An acidic protein surface poses an awkward problem for a binder: covering its greasy patches also means pulling water away from nearby carboxylates, which then need new partners. The target here, a bacterial acyl carrier protein, presents just such a mixture across its helices and loops, and the binder is a nanobody. Every verdict on binding below comes from scoring the interface of a predicted structure, so structures and outcomes alike are computed, not measured.

Target sequence: MTRDDIMEKVVEVLEDALGADPEDIVPAASLTADLDAESIDFLDIVFKLEQTFGFKVGQGELFPENMTDNEEWVQGDDITEAGMAMLQEKLPHVDLTPVIESKKVSKLAGIVTVDSIVNFVERKLDAAG

Starting nanobody: QVQLQESGGGSVQAGGSLKLSCAASGRTGSISAMGWFRQAPGQDREFVATISWDGRTRYADSVKGRFTISRDNAKNTGYLQMNSLKPEDTAVYYCAAVTTFGGRALVFNVYWGQGTQVTVSS

Computed backbone of the complex, before any changes:
Amino acid sequence: MTRDDIMEKVVEVLEDALGADPEDIVPAASLTADLDAESIDFLDIVFKLEQTFGFKVGQGELFPENMTDNEEWVQGDDITEAGMAMLQEKLPHVDLTPVIESKKVSKLAGIVTVDSIVNFVERKLDAAG
Amino acid sequence: QVQLQESGGGSVQAGGSLKLSCAASGRTGSISAMGWFRQAPGQDREFVATISWDGRTRYADSVKGRFTISRDNAKNTGYLQMNSLKPEDTAVYYCAAVTTFGGRALVFNVYWGQGTQVTVSS
Repeated sequence: MTRDDIMEKVVEVLEDALGADPEDIVPAASLTADLDAESIDFLDIVFKLEQTFGFKVGQGELFPENMTDNEEWVQGDDITEAGMAMLQEKLPHVDLTPVIESKKVSKLAGIVTVDSIVNFVERKLDAAG
Repeated sequence: QVQLQESGGGSVQAGGSLKLSCAASGRTGSISAMGWFRQAPGQDREFVATISWDGRTRYADSVKGRFTISRDNAKNTGYLQMNSLKPEDTAVYYCAAVTTFGGRALVFNVYWGQGTQVTVSS
């Protein structure tokens, strides 16, 4: 499956999950800032990706889940060294530059783009095959 | 930390109604959304409905017009009213709740209930 094939299917998933216009679902579009995704919509997106591509997504594999419950990782709006290492390990599909530079939890908002989802799917399919 | 407990599942005839409840306990003040998902035997878990704390709702196409999600913030409880039930609605129904850090959508914690069985016979 080519990257273009993956993109086409990801656009369909996001259109279905978010009700977004397909013309707005471009690689650089942030799911939250540009496509109006709410936190709970990411659960729907995960299940739709699993069904579409035939893989399973582990907890926290696609986006950072439950990190703010862990004081080892997060203290207020500040991300600790351990938290940063966790993010880099769990989210290789995401450009973490804004978070790495700021070390602020608030910079995680909007960080997952359409391209992040395509990267994740590519990595997941490569690992399977 | 939030704990969720579903209730209200059971068996009904096609065309009947059930109302599911999802009681939240623990640190519930930061819950920003609740939702219902379901899993039929041999199927993947699928979205049913969500409600944001400001009252906005979304529904799967397969349940629109038949199901109504609601929540009572004073009781920390979400509800799913299921009318005109069909055999294909048979599944384990899971409640989910999302808490957000500082109101930011992508920085969130997710909590799941243990599920409640709904069986609709023809």

Numbering runs sequentially along each chain rather than following an antibody scheme. In the starting model, the nanobody's CDR3 loop lies across the target, CDR2 arginines meet acidic side chains, and framework aromatics cover target Leu43 and Phe47. Each mutant is built on and compared with the incumbent, the best design so far.

## Mutant 1: G35F and F101A

Binder Gly35, in CDR1, grazes target Ile40, while Phe101 in CDR3 rests against target Thr68, Asp77 and Val105. Enlarging the first and trimming the second is predicted to destabilize the complex severely.

The mutant has no reliable docking position, so its contacts cannot be read. Crowding at position 35, loss of the ring at 101, or both could be responsible.

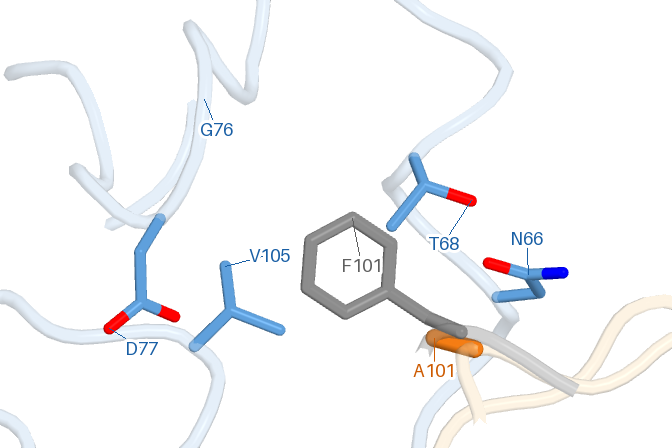
F101A, with the old side chain in gray, the new one in orange, and target residues including Thr68, Asp77 and Val105 in blue. Here and below, any dashes link polar atoms that lie close in one sampled model; the text goes by what most predictions agree on, which may be fewer bonds.

## Mutant 2: V98T and V110S

Two CDR3 valines give way to hydroxyl-bearing residues. Binder Val98 sits against target Ser39 and Ile40; binder Val110 meets target Leu43 and Glu65, with a backbone hydrogen bond to Asn66. The modelled interface improves, and this mutant becomes the incumbent.

Both positions keep their contacts, while Thr98 adds a hydrogen bond to target Ser39 and Ser110 adds one to target Glu65. Small hydroxyl side chains probably satisfy these polar groups without needing extra room, though either substitution could supply most of the gain.

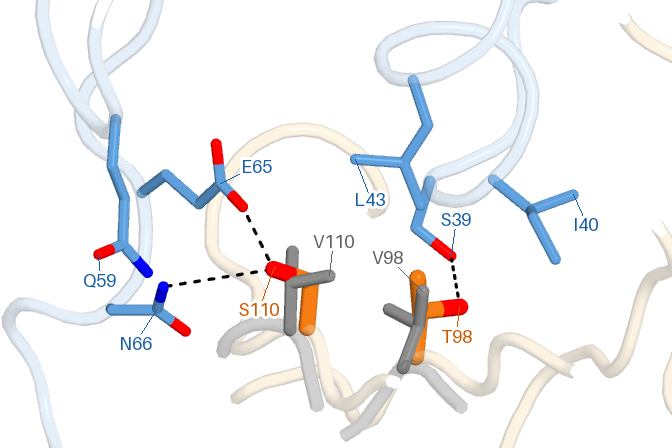
V98T and V110S beside target Ser39, Ile40, Leu43, Glu65 and Asn66.

## Mutant 3: T98I and V107A

Binder Thr98 holds that new bond to target Ser39, and Val107, further along CDR3, leans on target Val105 and Leu108. With isoleucine and alanine in their places, predicted affinity falls.

Ile98 reaches target Leu43 but gives up the hydrogen bond, and Ala107 makes only glancing contact. Binder Ser32 also loses its bond to target Ser39. The extra hydrophobic contact apparently cannot repay these losses.

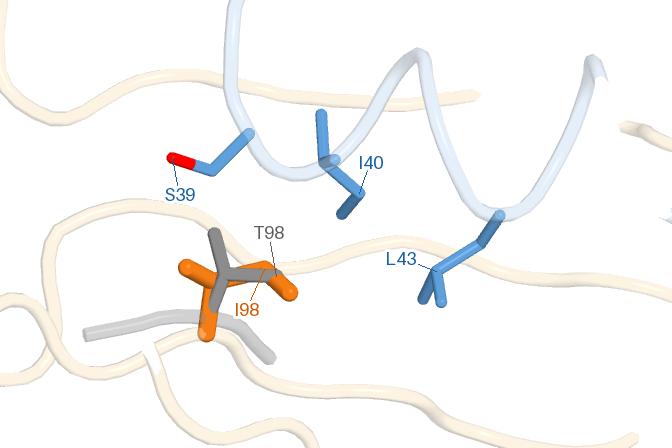
T98I with target Ser39, Ile40 and Leu43.

## Mutant 4: T98A and F108L

Binder Thr98, the partner of target Ser39, now changes together with Phe108, a CDR3 ring lying against target Ser39, Phe42, Leu43 and Glu65. This mutant ranks far lower.

Ala98 keeps its neighbours but has no hydroxyl to offer. Leu108 retains the backbone bond to target Asn66 and touches Phe63, yet loses Phe42 and Leu43 on that chain. Both the missing hydrogen bond and the lost aromatic contact may contribute.

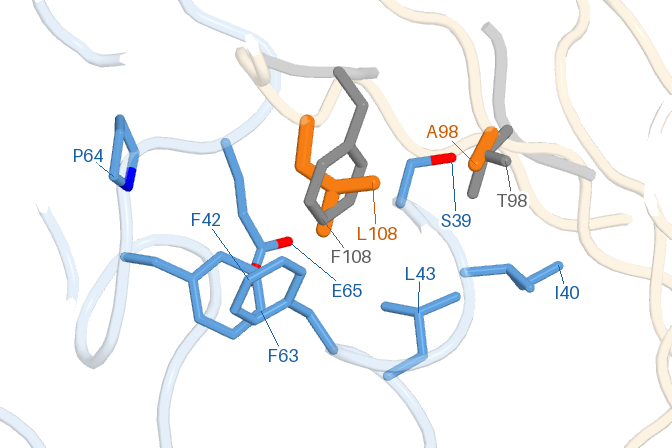
T98A and F108L among target Ser39, Ile40, Phe42, Leu43 and Phe63.

## Mutant 5: R27Y and S110R

Arg27 in CDR1 has no lasting contact with the target, whereas binder Ser110 hydrogen-bonds to target Glu65 beside Leu43. The pair of substitutions is expected to hurt.

Tyr27 stays out of contact, and Arg110 gains a salt bridge to target Glu65 and a hydrogen bond to target Gln59. These attractive contacts do not explain the result. Confining a long, charged side chain may cost more than it returns.

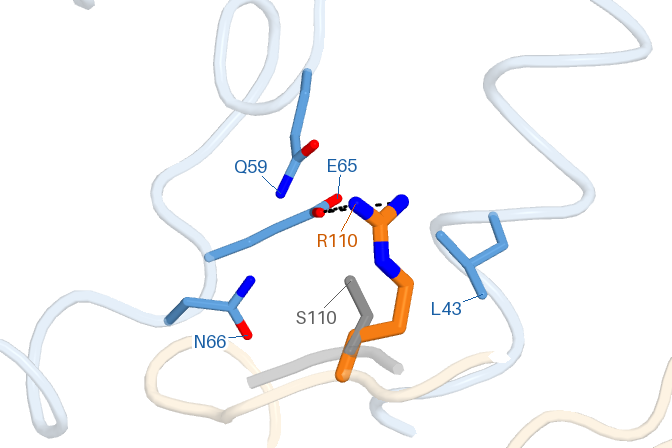
S110R near target Leu43, Gln59, Glu65 and Asn66.

## Mutant 6: S32Y and S110D

Both binder serines make hydrogen bonds: Ser32, in CDR1, to target Ser39, and Ser110 to target Glu65. When they are replaced, the modelled interface deteriorates.

Tyr32 only brushes target Glu38 and Ser39. Asp110 puts a negative charge next to target Glu65 and loses the bonds to it and to Asn66. Repulsion on an already acidic surface probably compounds the lost hydrogen bonding.

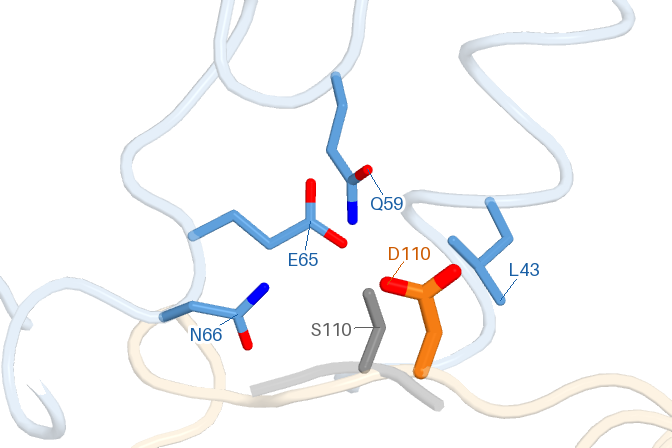
S110D alongside target Leu43, Gln59, Glu65 and Asn66.

## Mutant 7: G35V and A96S

Binder Gly35 lies just within reach of target Ile40, and Ala96, at the base of CDR3, skims target Ile40 and Leu43. Predicted affinity falls sharply when both grow.

No dependable arrangement of the complex emerges. Mutant 1 also enlarges Gly35 and behaves the same way, suggesting that there is little room here, although neither mutant changes it alone.

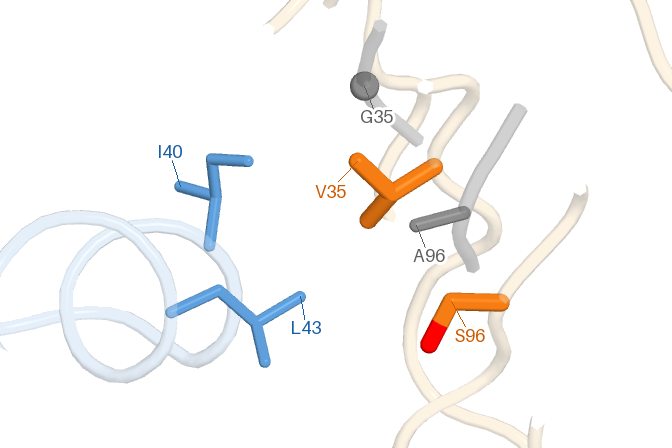
G35V and A96S with target Ile40 and Leu43.

## Mutant 8: A105P and L106G

In CDR3, Ala105 touches target Glu38, and Leu106 nestles among target Phe42, Phe63, Ala109 and Val112. Putting proline and glycine here is predicted to stabilize the complex, and both join the incumbent.

Pro105 adds contact with target Thr32, and binder Val107 picks up target Ala109. Gly106 makes only faint contacts, however, and binder Phe108 loses target Leu43, so contacts alone do not account for the gain. A rigid proline followed by a flexible glycine may favor a turn that suits this surface.

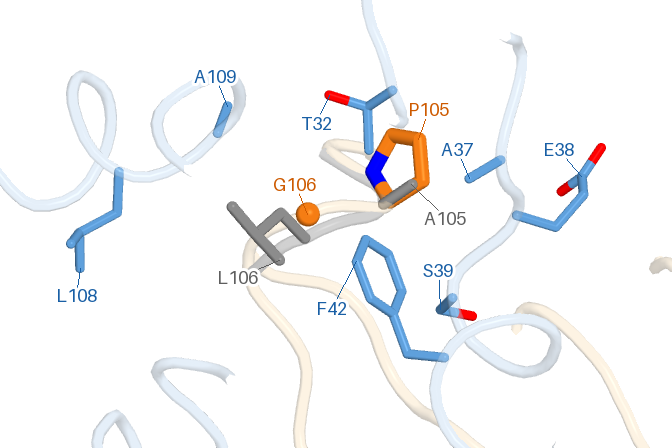
A105P and L106G near target Thr32, Glu38, Phe42 and Ala109.

## Mutant 9: A33S and G102R

Ala33 in CDR1 rests on target Ile40, while Gly102 in CDR3 has no consistent partner. The mutant ranks higher and takes over as the incumbent.

Ser33 keeps the same contact, and Arg102 forms a salt bridge with target Asp77. That charge pair is the likeliest benefit, though it is not tested separately. The gain comes despite lost hydrogen bonds from binder Ser32 to target Ser39 and from binder Asn109 to the backbone of target Asn66.

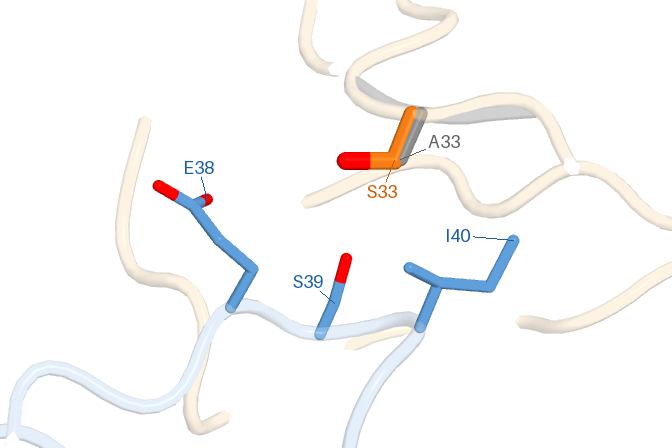
A33S beside target Glu38, Ser39 and Ile40.

## Mutant 10: R58Q and F108I

Arg58 in CDR2 forms salt bridges with target Asp41 and Asp44 and bonds to the backbone of target Ala17. Binder Phe108 now contacts target Ser39, Phe42, Phe63 and Glu65. Together, the substitutions are predicted to destabilize the complex.

Gln58 scarcely reaches the target, while Ile108 keeps the ring's partners except Glu65. Leaving the target aspartates without their positive partner is a plausible cost, one that hydrogen bonds regained elsewhere do not appear to offset.

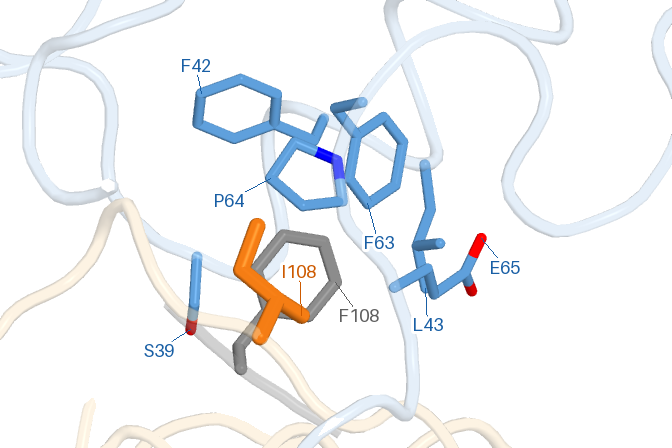
F108I among target Ser39, Phe42, Phe63 and Glu65.

## Mutant 11: S32N and P105L

Binder Ser32 now only grazes target Ser39, and binder Pro105 sits against target Thr32 and Glu38. This combination ranks lower than the incumbent.

Asn32 remains marginal, and Leu105, despite its size, makes only loose contacts. The result fits the idea that proline helps shape the loop.

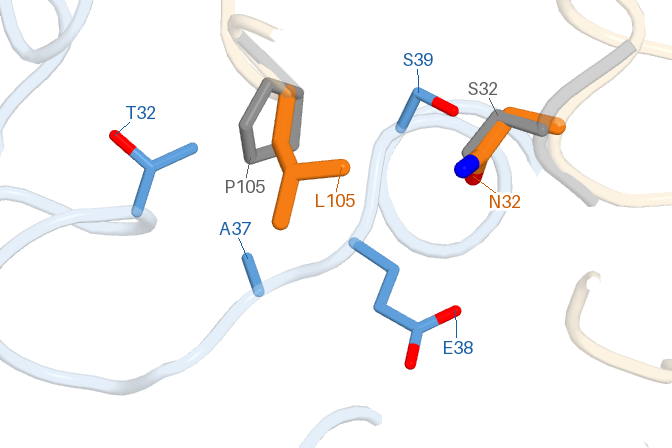
P105L and S32N with target Thr32, Ala37, Glu38 and Ser39.

## Mutant 12: G106Y and F108Q

Binder Gly106 lightly skirts target Phe42 and its surroundings, while binder Phe108 lies against target Phe42 and Phe63. The modelled interface deteriorates badly on changing both.

Tyr106 settles against target Ser106 and Ala109. Gln108 hydrogen-bonds to target Ser39 but loses target Phe42, and binder Ser110 loses its bond to target Glu65. An amide is probably a poor replacement in this aromatic patch, and tyrosine may also disturb the turn.

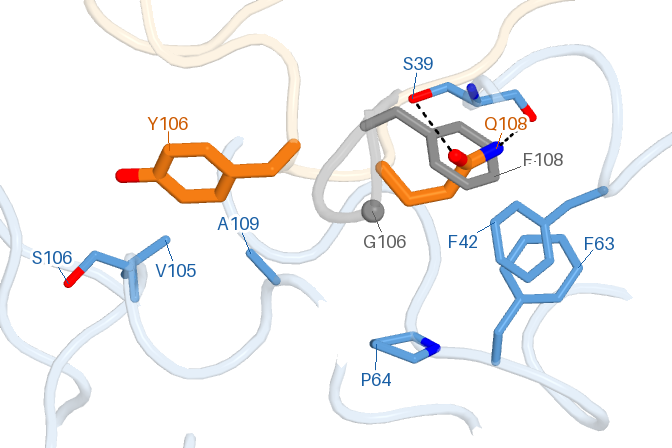
F108Q and G106Y near target Ser39, Phe42, Phe63, Ser106 and Ala109.

## Mutant 13: F101L and S110I

Binder Phe101 spreads over target Thr68, Gly76, Asp77 and Val105, and binder Ser110 hydrogen-bonds to target Glu65 and Asn66. Aliphatic replacements are expected to hurt a great deal.

Leu101 holds on to target Val105 alone. Ile110 gains contact with target Phe63 but cannot make side-chain hydrogen bonds. The broad ring and the small hydroxyl both seem to offer something that hydrophobicity alone does not.

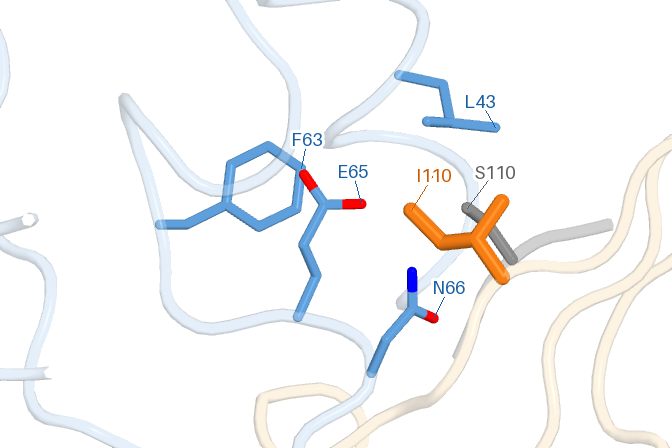
S110I beside target Leu43, Phe63, Glu65 and Asn66.

## Mutant 14: S32N and R104K

Binder Ser32 is at the fringe of target Ser39, and Arg104 in CDR3 touches target Ala109 without forming a salt bridge. Predicted affinity is essentially unchanged, and the incumbent stays.

Asn32 is again peripheral, while Lys104 preserves the charge and lies against target Ser106 and Ala109. Since S32N appears tolerable here, P105L is the likelier cause of the drop in mutant 11.

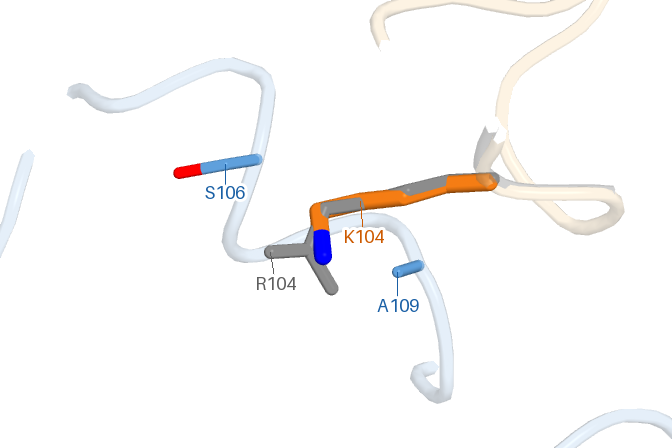
R104K with target Ser106 and Ala109.

## Mutant 15: F101Y and N109H

Binder Phe101 covers the patch around target Asp77, and Asn109 in CDR3 hydrogen-bonds to target Thr68 and Asp69. Predicted affinity falls, so neither substitution is kept.

Tyr101 adds hydrogen bonds to target Asp77 and the backbone of target Gly76. His109 keeps the bond to target Asp69 but not the one to Thr68, and binder Tyr111 and Gln1 lose their hold on target Asp69. Disrupting this polar network may outweigh whatever the tyrosine adds.

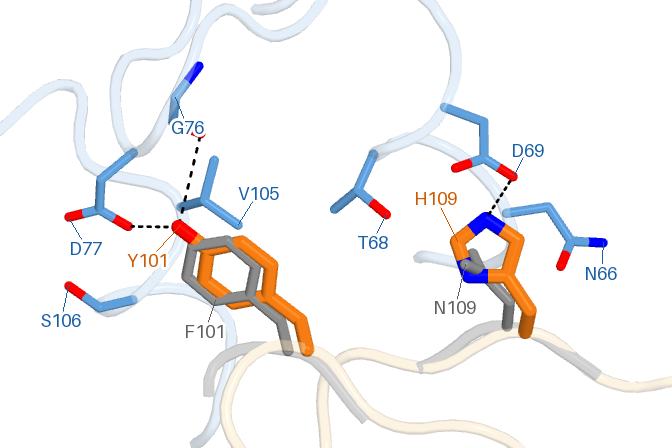
F101Y and N109H among target Asn66, Thr68, Asp69, Gly76 and Asp77.

## What this target wants

The best design is mutant 9, which carries A33S, V98T, G102R, A105P, L106G and V110S. It ranks far higher than the starting nanobody, and its interface is predicted with confidence.

Final nanobody: QVQLQESGGGSVQAGGSLKLSCAASGRTGSISSMGWFRQAPGQDREFVATISWDGRTRYADSVKGRFTISRDNAKNTGYLQMNSLKPEDTAVYYCAATTTFRGRPGVFNSYWGQGTQVTVSS

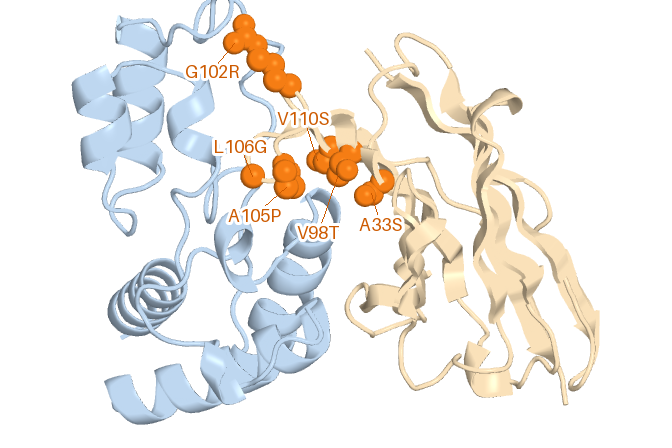
The final complex, with the target in pale blue, the binder in pale orange, and side chains that differ from the start as orange spheres.

Because the substitutions come in pairs, preferences at single positions remain inferences. The predictions favor phenylalanine at binder position 108, against target Phe42 and Phe63, and at binder position 101, spanning target Thr68, Asp77 and Val105. Binder Val107 adds hydrophobic contact, and framework Phe37 and Trp112, never varied, cover target Leu43 and Phe47.

Around these anchors, the models favor closely fitted polar groups: binder Thr98 for target Ser39, binder Ser110 for target Glu65, and binder Asn109 for target Thr68 and Asp69. Arginine suits binder position 58, facing target Asp41 and Asp44, and position 102, facing target Asp77. Proline and glycine are preferred at binder positions 105 and 106, perhaps for the shape they give CDR3.

The predictions argue against enlarging binder Gly35, removing either CDR3 phenylalanine ring, giving up the hydroxyl at position 98, or placing bulk or charge at position 110. Even on this acidic target, an added salt bridge seems to be favored only where the side chain also fits.